The target is an AraC family transcriptional regulator from Achromobacter, possibly a single domain of it.

Target sequence: MLDADFLARFLPGQRHRLVRLQVADGIELCHWQSAFEHPITVHTRDDGGRVLLSYQLRGSTDCWLEGGIAGRGEAVRETSGCVYYTPDRRGRFVQQGVCESLTVALRPDVLRSWIEDTDAPLRRSLDSGSCFRTGYRCEKLHQAALAISRELKHLRTPVCDTPGARLIREAQAMMLTGLFLETGHADIRRANAATPERQRLMAARDYLLADLAHPPTLAQMAAETGLSAMRIKRGFRELFGHSVYALFQQTRMREGRRLLRAGKVTVMEVAFDLGYSNPSHFAAAFRKEFGVGPGEYKRGTQLSRSNHRDV

Starting minibinder: MKRYRKRDRYRDESGNIYPATLTAYEDDDGDIELELEIQSSEGVSIILFNKVSRDFVEELDMEEV

The predicted pose of the binder on its target:
Amino acid sequence: MLDADFLARFLPGQRHRLVRLQVADGIELCHWQSAFEHPITVHTRDDGGRVLLSYQLRGSTDCWLEGGIAGRGEAVRETSGCVYYTPDRRGRFVQQGVCESLTVALRPDVLRSWIEDTDAPLRRSLDSGSCFRTGYRCEKLHQAALAISRELKHLRTPVCDTPGARLIREAQAMMLTGLFLETGHADIRRANAATPERQRLMAARDYLLADLAHPPTLAQMAAETGLSAMRIKRGFRELFGHSVYALFQQTRMREGRRLLRAGKVTVMEVAFDLGYSNPSHFAAAFRKEFGVGPGEYKRGTQLSRSNHRDV
Amino acid sequence: MKRYRKRDRYRDESGNIYPATLTAYEDDDGDIELELEIQSSEGVSIILFNKVSRDFVEELDMEEV
Repeated sequence: MLDADFLARFLPGQRHRLVRLQVADGIELCHWQSAFEHPITVHTRDDGGRVLLSYQLRGSTDCWLEGGIAGRGEAVRETSGCVYYTPDRRGRFVQQGVCESLTVALRPDVLRSWIEDTDAPLRRSLDSGSCFRTGYRCEKLHQAALAISRELKHLRTPVCDTPGARLIREAQAMMLTGLFLETGHADIRRANAATPERQRLMAARDYLLADLAHPPTLAQMAAETGLSAMRIKRGFRELFGHSVYALFQQTRMREGRRLLRAGKVTVMEVAFDLGYSNPSHFAAAFRKEFGVGPGEYKRGTQLSRSNHRDV
Repeated sequence: MKRYRKRDRYRDESGNIYPATLTAYEDDDGDIELELEIQSSEGVSIILFNKVSRDFVEELDMEEV
């Protein structure tokens, strides 16, 4: 059995403390503390496709995310938050010195159920298929993150799991999410003009993903947004980390997975809803994307509802 | 470069227990980096530590791979 104290015996000047709480179905609170005399690297893969709302209470973290801004590191600075969302997220994080962060990890369907406003930045990021945005600064967000962090620093095992404790933790996750959302709205209004090209690229993405059964052509996207086809292709790789086709196909397959998980429709119905005239082509694409056939996935989801496995 | 591996379990501060794999990488100078892979229901995390004592490999009875 490994834990932070055991590892610290062999890693002088390298300590960490990880708290992860399943708050409710699809909601997790995570608290990270570290003190590293030497830089450490953390590689992550999130096969659940969760939305991570992370607030950096102390220290800074350098991040490189697959599907984010390609080829460039981003700094998540002290007293600021960030939003991560990429399907099958792969990231590299480098930390040194004292770091502390608090993260809310949300399944996308949970976040959608909380936010009906399709113009909300977090909601648009979900619908577009990926997001990495830093610079979330707000005093209320800071104080909320600090208060929750203080509780998690002194957490004792076994963790209290009464209905009241679960309600309090869920309320904390919702409050943090609301504060991220409100901070993001203010930042967008004060942000400086995102460059006109970036705004048009986001519009191109929204236009691409508006109807997964009948996607526009690259020429139609160019006409709708005022960008050349070349600028759209380059911008999608730079801003979203995917080609136009790859982003569309990934979004299309993830929507299929969502519909199958909801359990209200057959595999054939999902295939036709996503614009496949041949359900076998949908099944092949689904297996290519997720490693399992859509029928098998649907049955497995219904049989293992309480299963916490997600790799 | 030599590699050593052990499958184990990781316990976090909230008492969750995860399947974990340790992989130690020894370079020609005898310096060791340790890779801790933690598997959870929500994904995989790999933490890379450097400047690890060789006693760690021996104390855990890690197997060369």

Every structure and binding outcome here is predicted, not measured.

The first variant makes S14D and E42D in the binder and ranks far worse than the start, which remains the incumbent. Both are loop positions: Ser14 originally hydrogen-bonds to the backbone of target Arg20, and Glu42 forms a salt bridge with target Arg50. A shorter aspartate might not reach that arginine, but the variant has no reliable pose to check.

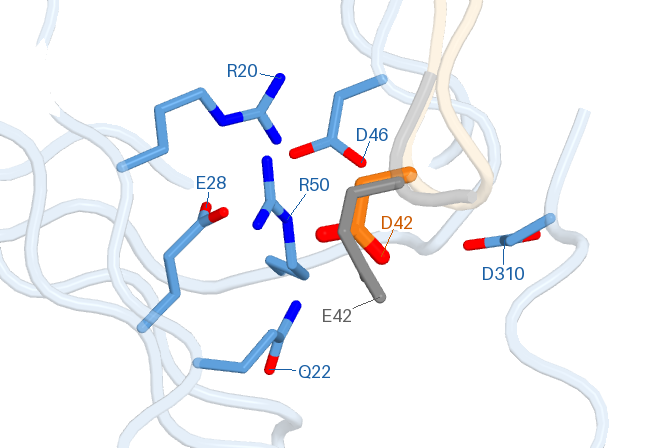
E42D near target Arg50 and Arg20, with the variant laid onto the earlier pose, the old side chain gray, the new one orange and target residues blue. Throughout, dashed lines are the polar contacts of just the one model drawn; the discussion ignores those that don't recur across predictions.

With Y10L, S40Y and I47T, computed binding goes up, making this the incumbent. On the binder's first strand, Leu10 gives up tyrosine's hydrogen bond to target His16 and sits against target Leu2 and Leu7. On the third, Tyr40 reaches target Leu18, while Thr47 on the fourth pairs its backbone with target His43. The pose shifts, bringing binder Leu22 onto target Phe6, and binder Leu34 and Leu36 onto target Phe10. Better hydrophobic burial plausibly outweighs the lost polar contacts.

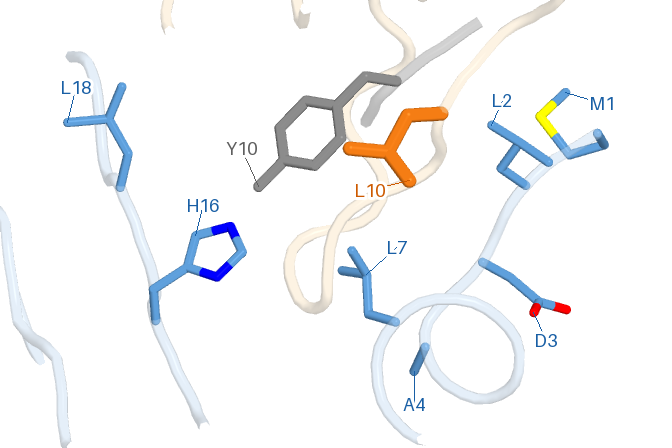
Y10L among target Leu2, Asp3, Leu7 and His16.

E13S with L48A brings a large predicted loss and is dropped. Binder loop residue 13 only grazes target Arg17 either way. Leu48, on the fourth strand, rests against target Leu11 and Val42, whereas alanine reaches only Leu11. Underfilling this hydrophobic patch seems the likelier cost.

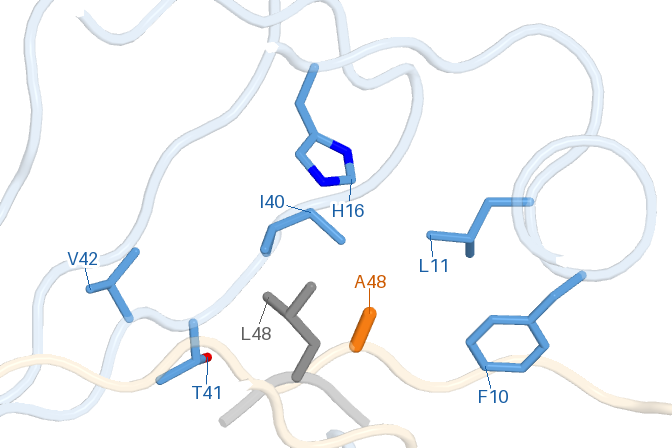
L48A beside target Phe10, Leu11 and Val42.

The pair S14E and A20R ranks far worse, so the incumbent stays. Binder Ser14 brushes target Arg17 and Thr157, and second-strand Ala20 lies just within reach of target Leu2. A bulky, charged arginine may fit poorly beside that leucine, though no dependable pose emerges to show it.

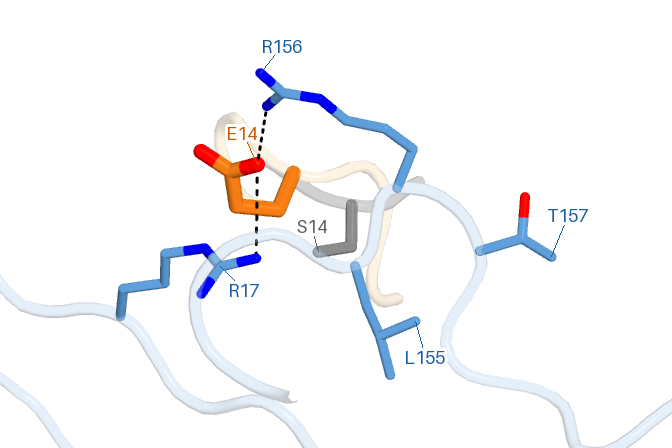
S14E near target Arg17, Arg156 and Thr157.

Combining L10F and S14D yields a predicted gain, and both carry forward. Binder Phe10 keeps contact with target Leu2 and Leu7 and adds Asp3. Where serine made little contact, Asp14 forms salt bridges with target Arg17 and Arg156 and a hydrogen bond to Thr157. An acid seems suited to this basic patch, although S14D also appeared in the first variant, so the accompanying changes evidently matter.

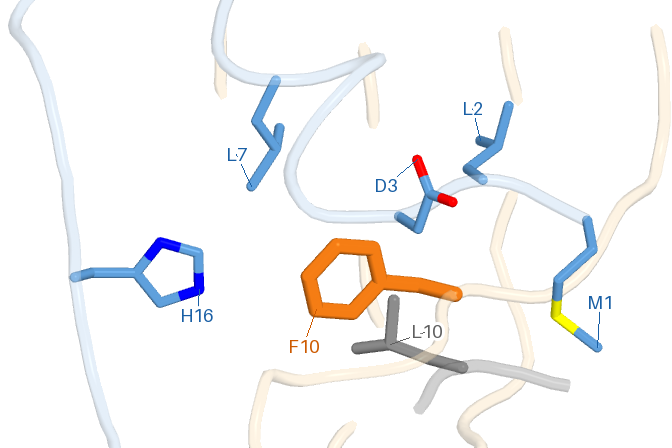
L10F with target Leu2, Asp3 and Leu7.

L22W and Y40H send computed binding sharply down, and neither is kept. On the second strand, Trp22 retains leucine's contacts with target Leu2 and Phe6 and adds Phe10. His40 still meets target Leu18 and touches Arg20, but lacks tyrosine's hydrogen bond to target His16. The binder moves, perhaps to accommodate tryptophan's bulk; new contacts need not mean a better fit.

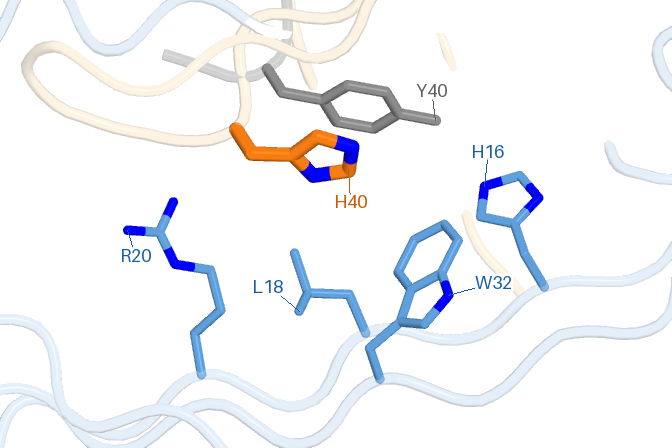
Y40H among target His16, Leu18, Arg20 and Trp32.

A variant carrying F10Y, S45D and I46A ranks worse and is set aside. Binder Tyr10 keeps phenylalanine's partners, and Asp45 preserves the backbone hydrogen bond to target His43. The clearest change is on the fourth strand, where Ile46 nestles against target His16, Trp32 and Val42 but alanine hardly reaches the surface. Losing that nonpolar bulk probably hurts.

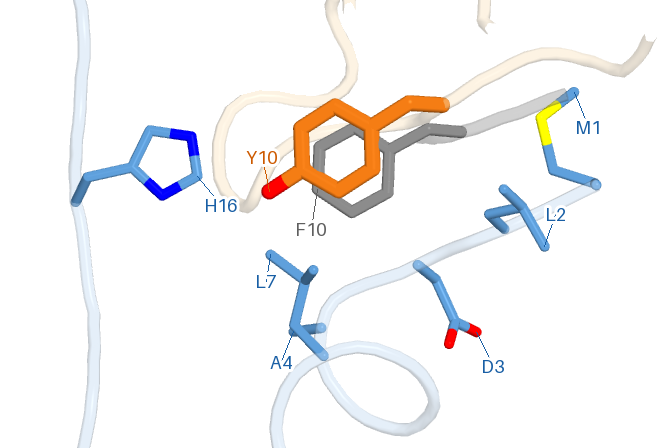
F10Y near target Leu2, Asp3, Leu7 and His16.

Together, F10V, I17W and I46N produce a large predicted loss, leaving the incumbent in place. The smaller Val10 holds target Leu2 but lets go of Asp3 and Leu7. Second-strand Trp17 touches target Met1, as isoleucine did. In the shifted pose, polar Asn46 lies away from target His16, Trp32 and Val42. Poorer hydrophobic packing at either binder position 10 or 46 could explain the result.

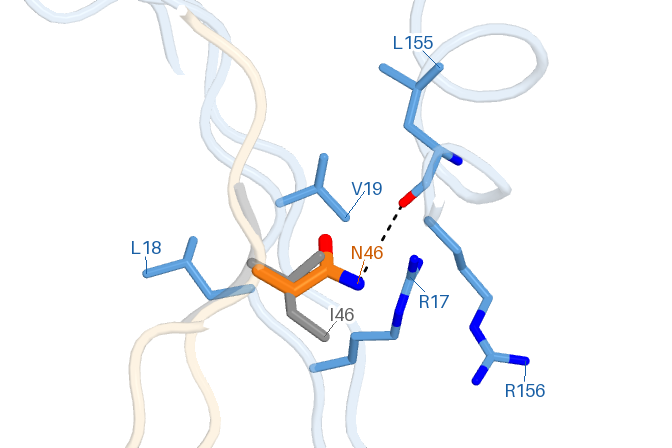
I46N near target Arg17, Leu18 and Val19, with the old binder laid onto the new pose.

Computed binding goes down with F10L, E33K and F56L, which are discarded. Binder Leu10 loses contact with target Asp3, and third-strand position 33 has little interface role with either charge. In the binder's helix, Phe56 lies against target Phe6, Arg9 and Phe10, which leucine only skims. The aromatic ring may be needed to span that surface.

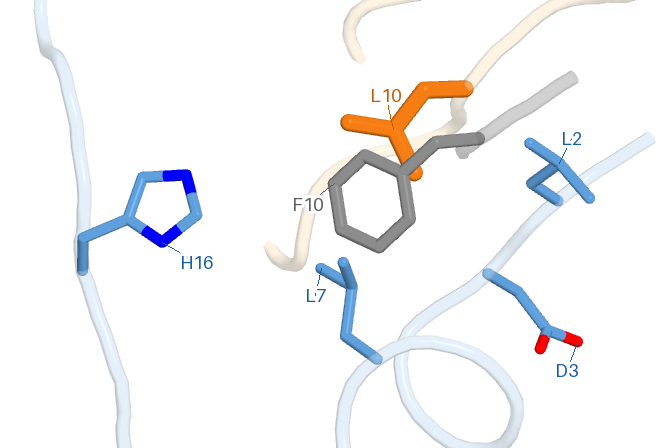
F10L beside target Leu2, Asp3 and Leu7.

A20V plus E59Y ranks worse, and the incumbent holds. Binder Val20, like alanine, scarcely meets target Leu2. In the helix, Tyr59 leans on target Arg9 but cannot replace glutamate's salt bridge to it. That lost charge pairing is a plausible cost, though the pose and the backbone pairing between the chains also shift.

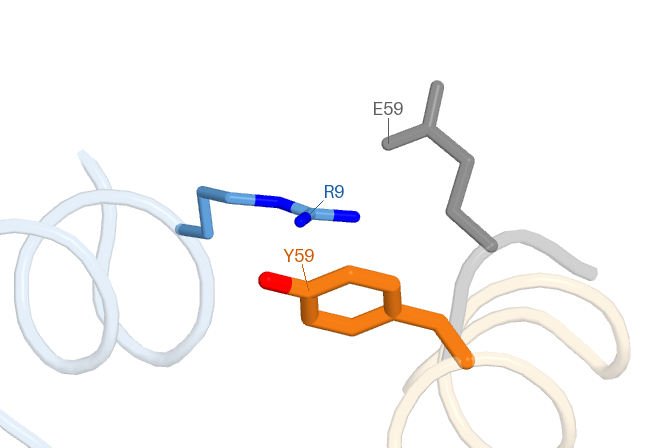
E59Y next to target Arg9.

Pairing F10L with V44F gives a predicted gain and a new incumbent. Binder Leu10 again keeps target Leu2 and Leu7 while releasing Asp3. On the fourth strand, Val44 made only glancing contacts, whereas Phe44 settles against target Leu18, Arg20 and Asp46. The binder repositions, adding hydrogen bonds from its Asn16 to target Thr157 and from its Ser41 to target Arg20. The ring's extra coverage is an appealing explanation, but V44F is not tested alone.

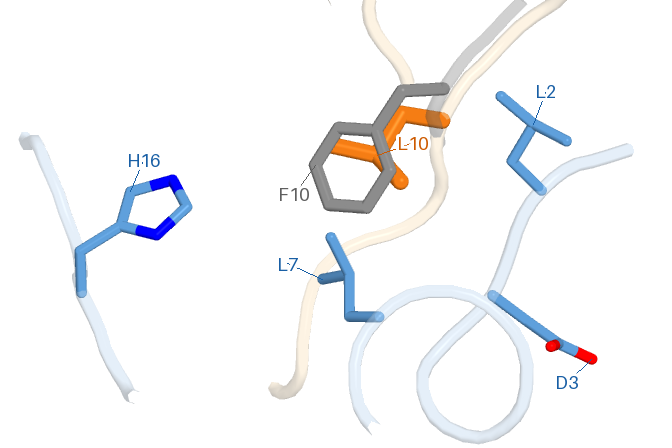
F10L with target Leu2, Asp3, Leu7 and His16.

With R9I and A20M, computed binding goes down, so both are dropped. First-strand Ile9 keeps the backbone hydrogen bond to target Leu2 but loses arginine's contact with target Met1. Binder Met20 now presses on target Leu2 while binder Leu10 loses it, suggesting that the longer side chain displaces a useful neighbor.

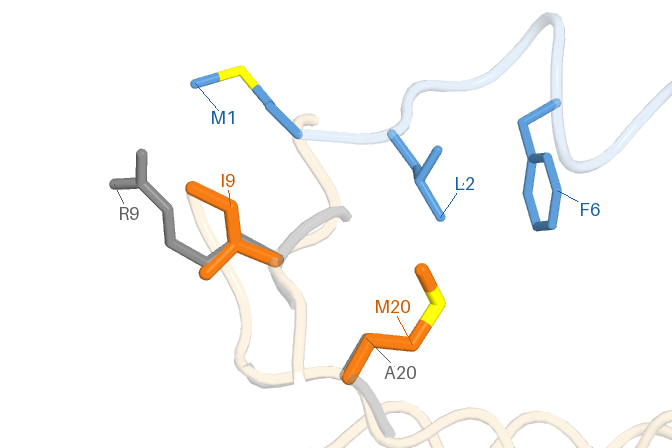
R9I and A20M near target Met1, Leu2 and Phe6, with the old binder laid onto the new pose.

The combination of D14E, A20G and Y40F ranks far worse and is not adopted. Binder Glu14 maintains the salt bridge to target Arg17, Phe40 stays on target Leu18, and Gly20 loses only a faint touch on target Leu2. These modest changes do not explain so large a drop. Glycine may destabilize the strand, and elsewhere binder Leu36 leaves target Phe6 and binder Ser41 loses its bond to target Arg20.

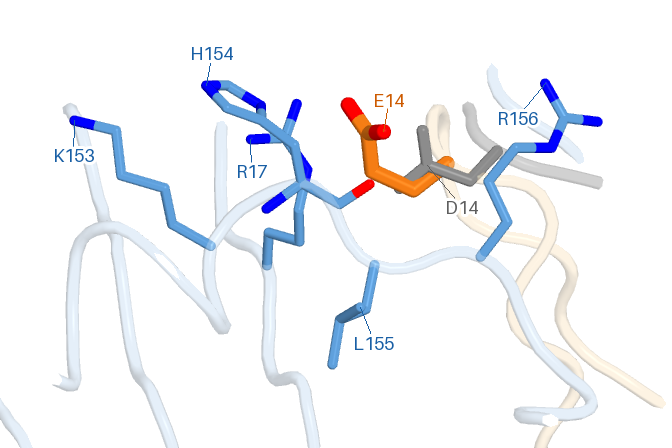
D14E beside target Arg17 and Arg156.

R9L and T47H lead to a large predicted loss, and the incumbent stands. Binder Leu9 keeps arginine's contacts with target Met1 and Leu2, while His47 retains its backbone bond to target His43 and also rests against it. Nothing local accounts for the outcome. The cost may be indirect, since binder Leu36 slips off target Phe6 and binder Phe44 off target Arg20.

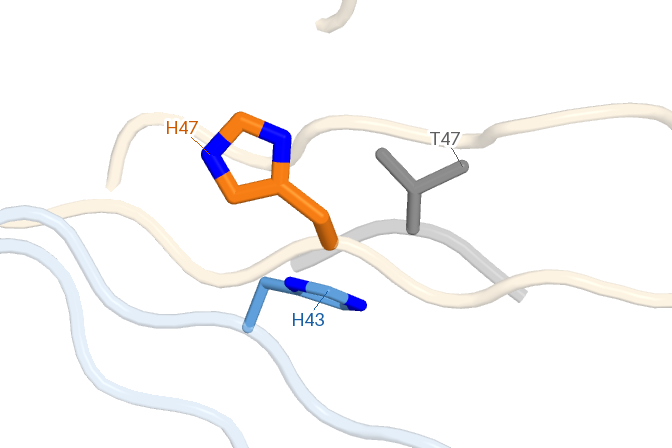
T47H next to target His43.

Under D14H, L34Q and L48Y, computed binding falls steeply, and none is retained. Binder His14 replaces the salt bridge to target Arg17 with a hydrogen bond. Third-strand Gln34 keeps target Phe10 but loses Phe6, while Tyr48 gains a hydrogen bond to target His16 and loses target Phe10. Weaker charge pairing and polar groups on a greasy surface could both contribute.

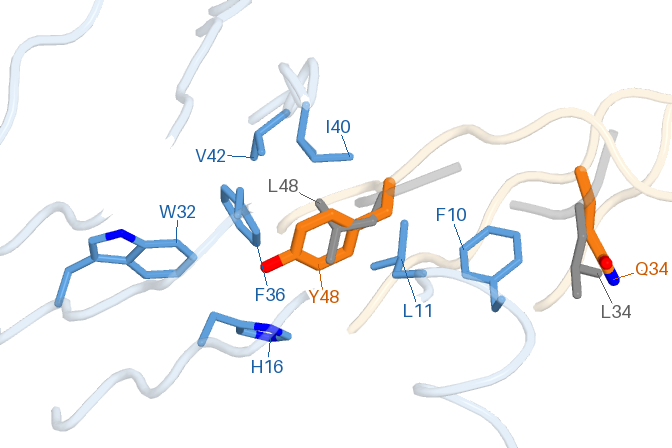
L48Y and L34Q among target Phe10, Leu11, His16 and Val42.

E42P with T47I leaves computed binding about level, so the incumbent is unchanged. In the binder's loop, Pro42 forfeits glutamate's hydrogen bond to target His308. Ile47 preserves the backbone pairing with target His43 and adds packing against His43 and Arg45. The gains and losses may simply cancel.

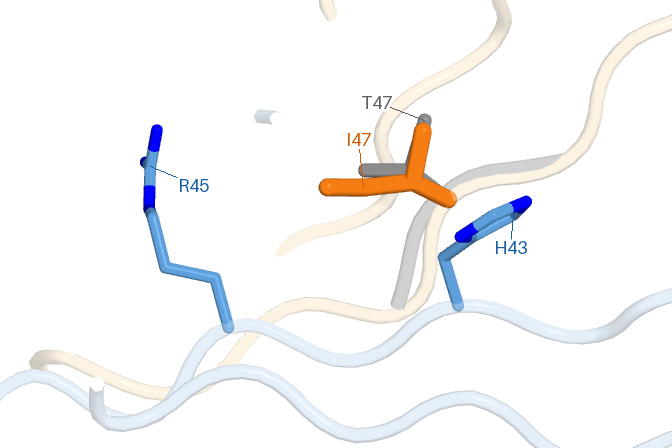
T47I near target His43 and Arg45, with the old binder laid onto the new pose.

The best design overall carries Y10L, S14D, S40Y, V44F and I47T. It ranks far better than the start, and its interface is predicted with confidence.

Final sequence: MKRYRKRDRLRDEDGNIYPATLTAYEDDDGDIELELEIQYSEGFSITLFNKVSRDFVEELDMEEV

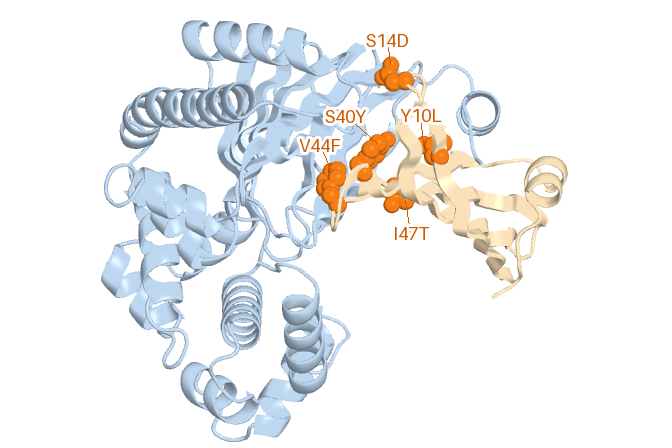
The whole final complex, with the target pale blue, the binder pale orange and side chains that differ from the start as orange spheres.

The predictions favor a binder that pairs its backbone with the target and fills the adjoining hydrophobic surface. Binder residues 9 and 11 hydrogen-bond to target Leu2, while binder residues 43, 45 and 47 pair with target Asp47, Arg45 and His43. Because every variant combines mutations, the side-chain preferences are inferences.

Favored designs put leucine or phenylalanine at binder position 10 against target Leu2 and Leu7. Binder Leu22, Leu34, Leu36 and Phe56 cover the patch formed by target Phe6 and Phe10, binder Ile46 and Leu48 fill in around target Val42, and aromatic Tyr40 and Phe44 lie over target Leu18. Acidic side chains at binder positions 14 and 59, aspartate and glutamate respectively, meet target Arg17 and Arg9.

The predictions argue against shrinking binder residues 46, 48 or 56, making 34, 46 or 48 polar, crowding position 22 with tryptophan, or removing those acids. Arg9 and Ala20 of the binder also look best left alone, since every variant that replaces either ranks worse.